Student: The target is galactonate dehydratase: MKIERVETFLVPPRWLFCRIETSDGVVGWGEPVVEGRAEVVRTAIETLSEYLIGQDPLQIERHWQVLSKGGFYRGGPVLSSAVAGLDHALWDIAGKVYGAPVAALLGGRVRDRVRVYAWVGGDEPAEIADQVAEQVAAGMTAVKMNGSGRIQPSPSVAEINDIVARLTAARSALGDTRDVAIDLHGRVGVAGARRILRAVEDLQPFFVEEPVLPEHMGHLPEVVGASTVPLALGERLYHRADFVAPLTAGVAVVQPDVSHAGGISELRRIAVLADTHGAMTAPHCPLGPISLAASLQVAFATPNFLIQEQSRGIHYNLAGDLTSYVTDPTPYTWVNGHAEWNPLPGLGITVDEAAVRAADKTGHAWRNPMWTHEDGSFAEW

The starting minibinder is: RKLSFSELHALAMNGLDVDDYFTEDGEFRERHPNADPAQRADLREAVAAGATLKELMQIVARHR

The predicted pose of the binder on its target:
């Protein structure tokens, strides 16, 4: 069995898929996407694929080492995502060859179901409460939301009061048995993050995500020390070594993305590293079906897994976006806010190749929007 | 109507180059050099009619 072909597909709304075909006709699928850089990641995969052709697809870790390190220069979102998608596809092939789900190849499931959370949108407390109520009615036990709308790096009292009002509305709609997280996207400075954490502490957020920018990681100990609120981060970290400093600082939740940070192989290694610090893993994944399937395989097999981000029904996607690329949406049907165990081989899904090829003819050129402050200066997204 | 921050974000996640069609305050732009004329026309009509976010996202998806 040898790798014969590697193909990539630009699929709306914002995604990139890859497909590895073997000499025996076994196919594996991956989702090597950093949203906003899909075309660049496609080019990286095309270059890396030269090594893979003619290789044994079952030597996953050998290939991970070569793809990640073999070019001498390493890291960053583009290369790490290209490696991630190829890693998804190689694990999918291995699962199909051995007739087992990837979770079985990782040592077997440690849980029968995986807790998921839903995103809620809205800017006004009433809108947020309505969207939370919809998710509760759908069976969700946890939600995540933007902590704020537009915000200055040194937030005003009014901006902090807005964060508190938003979270108060969500907490009131959830009651005292469900969880809510807020995401800051590092839009505030270290002092702002400390002020926000103290202001929201009594509302008991499940975690506060990205309290500071990745380039401000050296200040995490000061932010962790501001309150009892658990901190989460990781969607902008691309290698397990990037997690050492945040974990040492006392970050409680690591959020590696299975499509950003070297795939199933590296996500598992990051989770093990986090476990040595008493931290939990809550993978970032507001992405497509292949990324979510890959992340769920790790979640079922990983002892220190907390909760899975997922994009089904997310307020900014159309209802068919995730499920239009699979022949059976059953793996993405949540039961009481949980993904149920799925014993199907590989990633546990069947990609609709005809739909993927049709979508690639349309393609996309999605880019992150440019935001500005009132004075015209660049604003974080 | 005028779009909120969360609405502009959702349209951007659906593939709209939001700055080409809306100001930072959420007002519809009647002109922008990079706006696609067909997409602008559909969005102009929908905004004038008070379209929901879901309806606007569907317009954006049709132009992807």

Tutor: The structures are modeled, so every binding effect is a prediction, not a measurement.

Student: Is predicted binding lost with Ala12Arg?

Tutor: Yes, predicted binding declines. In the binder's first helix, Ala12 rests against target Pro369 and Trp381, and its backbone hydrogen-bonds to target Trp366. With arginine, no reliable bound arrangement emerges, perhaps because the long, charged side chain lacks room. The starting sequence remains the working design.

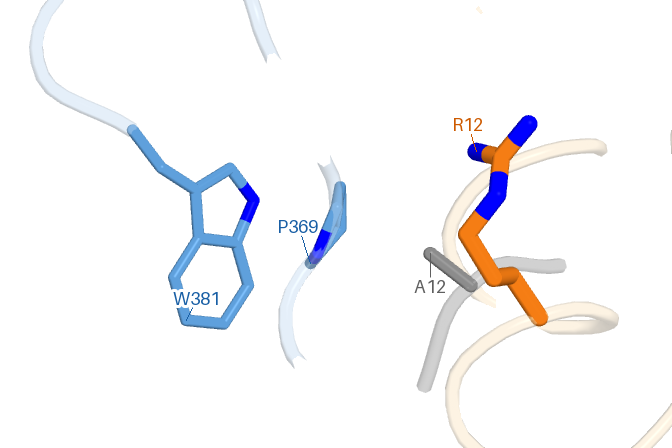
Ala12Arg near target Pro369 and Trp381, with the old side chain gray, the new one orange and target residues blue. These views use one predicted model apiece and draw its polar contacts as dashes; only those that persist from model to model count as bonds in the text.

Student: Would the Met13Ile variant be predicted to bind more weakly than the working design, or more strongly?

Tutor: More weakly, most likely. Binder Met13 lies against target Arg14, Tyr316, Trp366 and Trp381, and isoleucine leaves the binder's placement uncertain. Flexible methionine may fit among these large side chains better than a shorter, branched residue. Methionine stays.

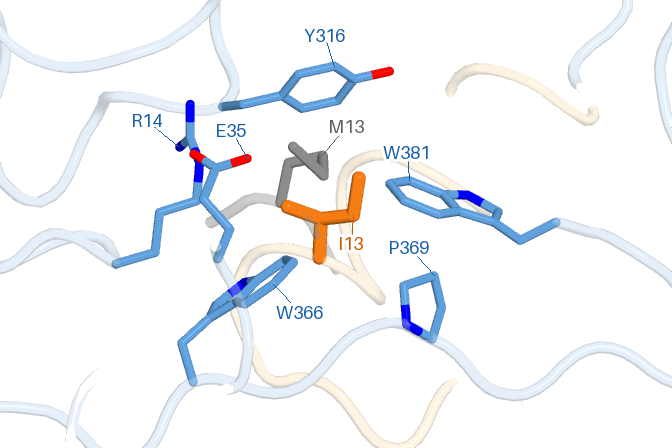
Met13Ile among target Arg14, Tyr316, Trp366 and Trp381.

Student: What is the expected binding outcome of Ala12Ser?

Tutor: Improved binding is predicted. Serine keeps the backbone bond to target Trp366 and the contact with Pro369, though not Trp381. The binder shifts: its Phe5 reaches target Trp381, its Asp17 the backbone of target Arg367, and its Val18 target Pro369. Meanwhile, its His9 leaves target Tyr316 and its Met13 leaves target Trp366. The benefit may come from this repositioning. Ser12 joins the working design.

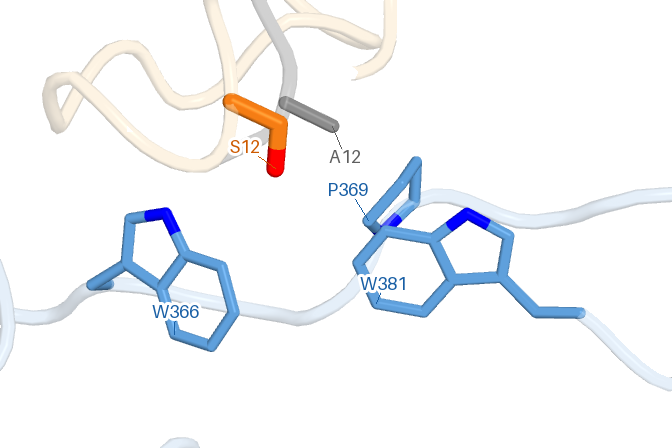
Ala12Ser beside target Trp366, Pro369 and Trp381.

Student: Is Asp17Asn expected to make this a weaker binder?

Tutor: Not weaker; it is predicted to be stronger, in fact. In a binder loop, Asp17 hydrogen-bonds to the target backbone at Arg367. Asparagine bonds to that backbone at both Ala365 and Arg367, and nestles against target Trp366 and Arg367. Its amide can donate hydrogen bonds, unlike aspartate, which plausibly suits exposed backbone carbonyls. Binder Leu8 also gains contact with target Trp371, and binder Met57 with target His315. Asn17 is kept.

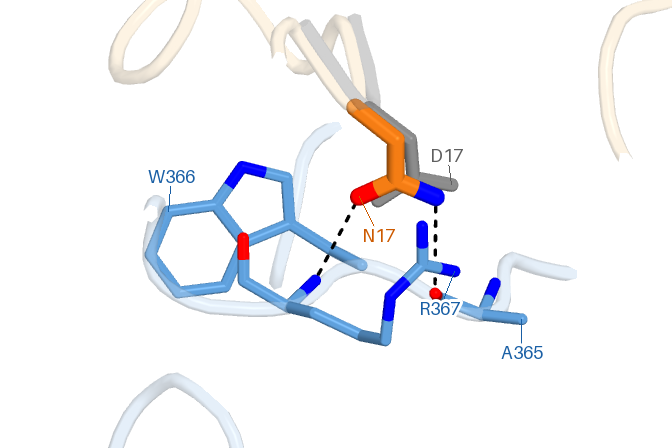
Asp17Asn alongside target Ala365, Trp366 and Arg367.

Student: Is modeled binding lost with Gln58Leu?

Tutor: No, it's predicted to be preserved. Gln58, in the binder's third helix, only grazes target Ala319. Leucine makes fuller contact, but binder Lys54 loses target Leu318 and binder Met57 loses target His315, possibly cancelling the gain. The working design keeps glutamine.

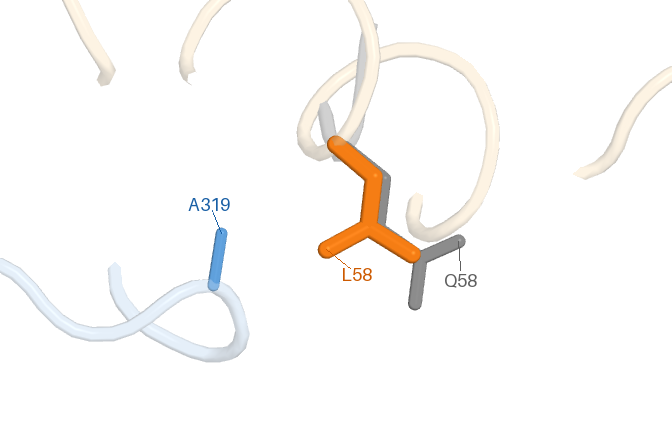
Gln58Leu next to target Ala319.

Student: Would the Ala10Gly variant be expected to bind more weakly or more strongly?

Tutor: Probably neither; the predictions are roughly equal. Binder Ala10 just brushes target His315 and Tyr316, and glycine still brushes Tyr316. Binder Met57 loses target His315, but the missing methyl group seems to matter little. The replacement is not carried forward.

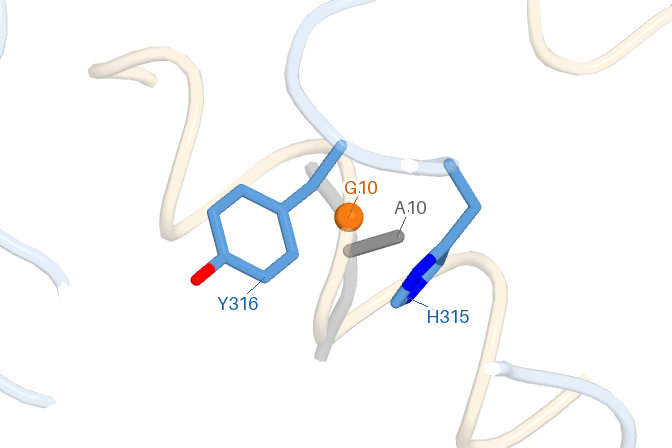
Ala10Gly near target His315 and Tyr316.

Student: What is the expected outcome of Ala10Phe + Asn17Phe?

Tutor: Greatly diminished binding is predicted, and the complex cannot be modeled with confidence. Phenylalanine at binder position 17 cannot make asparagine's side-chain hydrogen bonds, while a ring at position 10 might crowd target His315 and Tyr316. This step cannot separate the two effects, and neither replacement is kept.

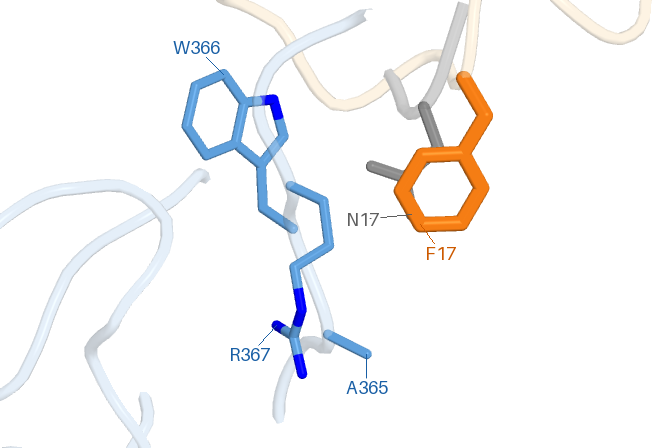
Asn17Phe with target Ala365, Trp366 and Arg367.

Student: I wonder whether Glu24Ala + Met57Ala is predicted to make this a weaker binder.

Tutor: Not weaker; stronger, according to the prediction. The binder's loop residue Glu24 has a salt bridge to target Arg150, hydrogen bonds to target Thr372 and contact with target Trp371, whereas alanine only skims that area. Binder Met57 touches target His315, Tyr316 and Leu318, while alanine sits against Leu318 and Ala319.

Elsewhere, binder His9 now meets target Tyr316 and Trp371, and binder Ser12 adds a side-chain hydrogen bond to target Trp366. The smaller residues may let the first helix settle better, though neither can be credited alone. Both enter the working design.

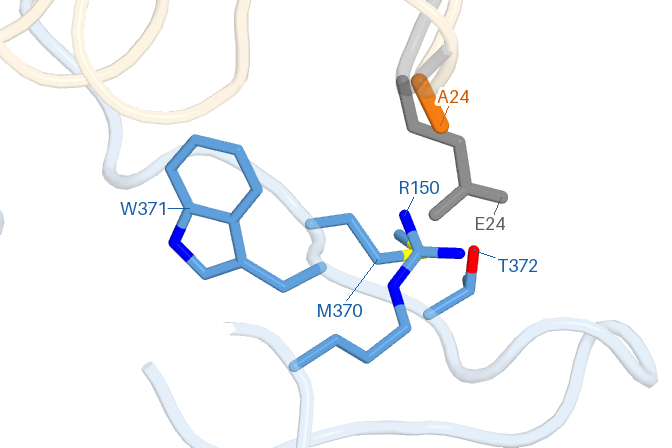
Glu24Ala near target Arg150, Trp371 and Thr372.

Student: Is predicted binding lost with Asp20Gln?

Tutor: No, modeled binding is preserved. The binder's loop residue Asp20 forms a salt bridge with target Arg367, while glutamine finds no lasting partner. That charge pair apparently adds little, perhaps because water competes for it. Asp20 stays.

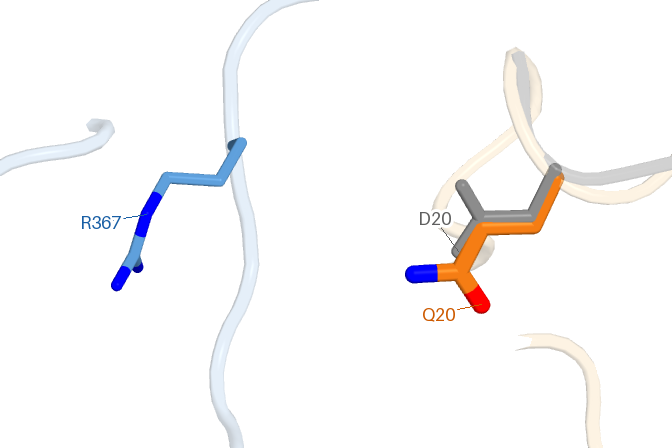
Asp20Gln beside target Arg367.

Student: Would the Ser4Asp variant be expected to bind more weakly than the working design, or more strongly?

Tutor: More weakly, the prediction suggests. Ser4, just before the binder's first helix, hydrogen-bonds to target Asp123. Aspartate still touches it but brings negative charge close to target Asp123 and Glu127, so repulsion is a likely cause. Binder Phe5 and Ser6 gain contacts, while binder His9, Ser12 and Asn14 lose some. Serine is retained.

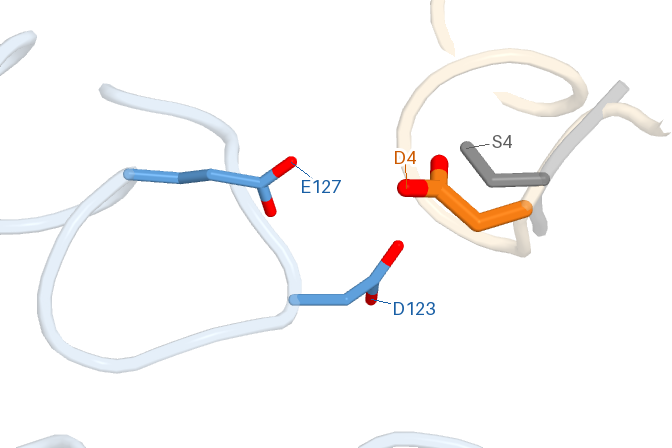
Ser4Asp near target Asp123 and Glu127.

Student: What outcome is expected for Lys54Arg?

Tutor: Predicted binding is about unchanged. Lys54, in the binder's third helix, scarcely reaches target Leu318, whereas arginine leans on it. Binder Val60 gains target Ala319, but binder His9 loses target Trp371, and these changes may balance out. The working design keeps lysine.

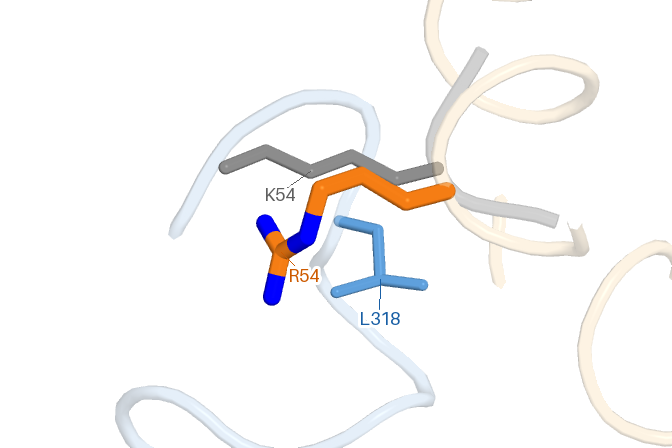
Lys54Arg next to target Leu318.

Student: Can you tell me whether Asn14Trp is expected to make this a weaker binder?

Tutor: Yes, a far weaker one is predicted. From the binder's first helix, Asn14 hydrogen-bonds to the target backbone at His315, Tyr316, Leu318 and Ala319. Tryptophan gives up that network and lies against target Asn317 and Asp321. Binder Leu8 and His9 also lose target Trp371, and binder Ser12 loses its side-chain bond to target Trp366. A compact amide seems to fit this target loop as a bulky ring cannot. Asn14 stays.

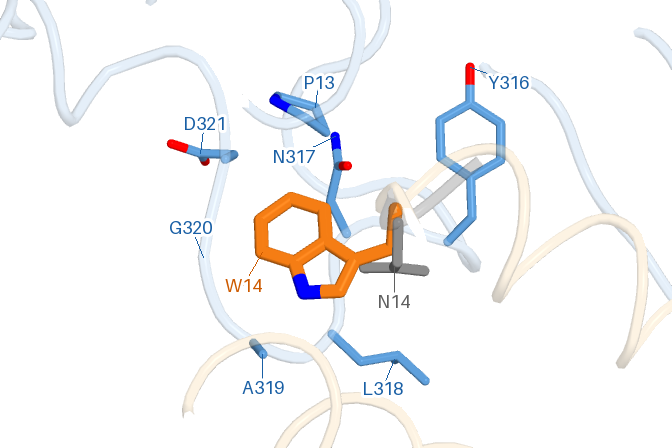
Asn14Trp by target Tyr316, Asn317, Leu318, Ala319 and Asp321.

Student: Is modeled binding lost with Ser12Tyr?

Tutor: Yes, predicted binding declines sharply. Tyrosine touches target Trp366, Asn368, Pro369 and Trp381 and hydrogen-bonds to Asn368. The backbone bond to target Trp366 survives, but serine's side-chain bond goes, and binder Phe5 and His9 lose target Trp371, which binder Val18 and Ala24 now touch. As with arginine here, bulk may disturb how the helix sits. Ser12 remains.

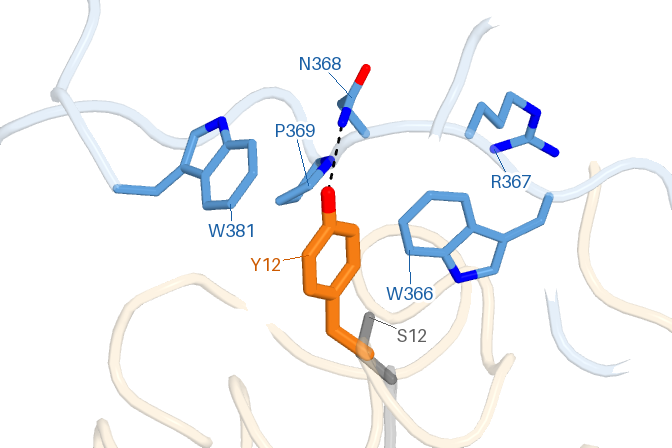
Ser12Tyr among target Trp366, Asn368, Pro369 and Trp381.

Student: Would the Ser6Asp + Asp19Leu variant be predicted to bind more weakly or more strongly?

Tutor: Weaker binding is expected. Binder Ser6 hydrogen-bonds through its side chain to target Asp123; aspartate puts a like charge there instead, although it bonds to target Gly122's backbone. In the binder loop, Leu19 keeps contact with target Pro369 but trades Asp19's bond to the target Met370 backbone for contact with Met370 and Trp371. Binder His9 gains a bond to target Trp381. Repulsion or the lost bonds could be responsible, but this step isolates neither replacement. Both are dropped.

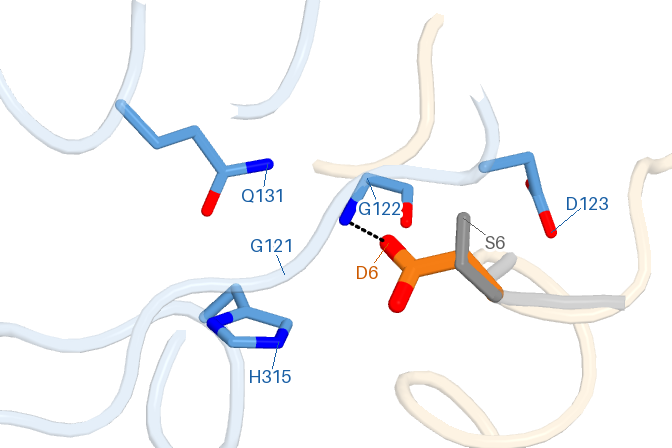
Ser6Asp near target Gly121, Gly122 and Asp123.

Student: Which design is best overall?

Tutor: The one carrying Ala12Ser + Asp17Asn + Glu24Ala + Met57Ala, which has a confidently modeled interface and is predicted to bind far better than the start: RKLSFSELHALSMNGLNVDDYFTADGEFRERHPNADPAQRADLREAVAAGATLKELAQIVARHR

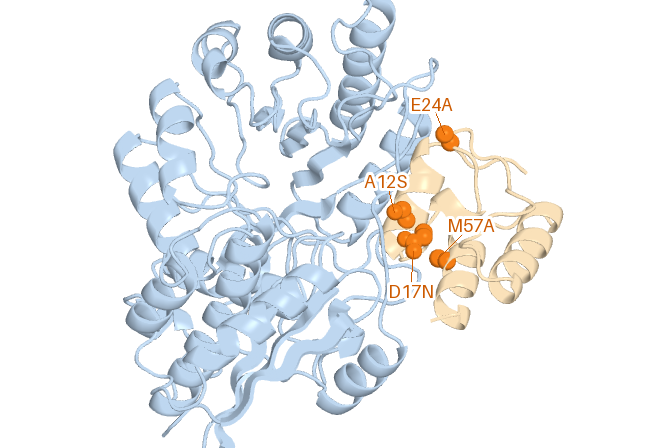
The whole final complex, with the target pale blue, the binder pale orange and side chains that differ from the start as orange spheres.

Student: What does this target want from a binder?

Tutor: The predictions favor an interface carried by the binder's first helix and the following loop. Binder Phe5, Leu8, His9 and Met13 supply rings and nonpolar surface for target Tyr316, Trp371 and Trp381. The predictions also favor small, polar serine at binder position 12, asparagines at 14 and 17 to bond with the target's loop backbone, and alanines at 24 and 57, judged only as a pair. Neutral hydrogen bonders appear to suit binder positions 4 and 6.

The predictions disfavor bulk at binder positions 12 and 14, isoleucine at 13, phenylalanines at 10 and 17 together, and negative charge facing target Asp123.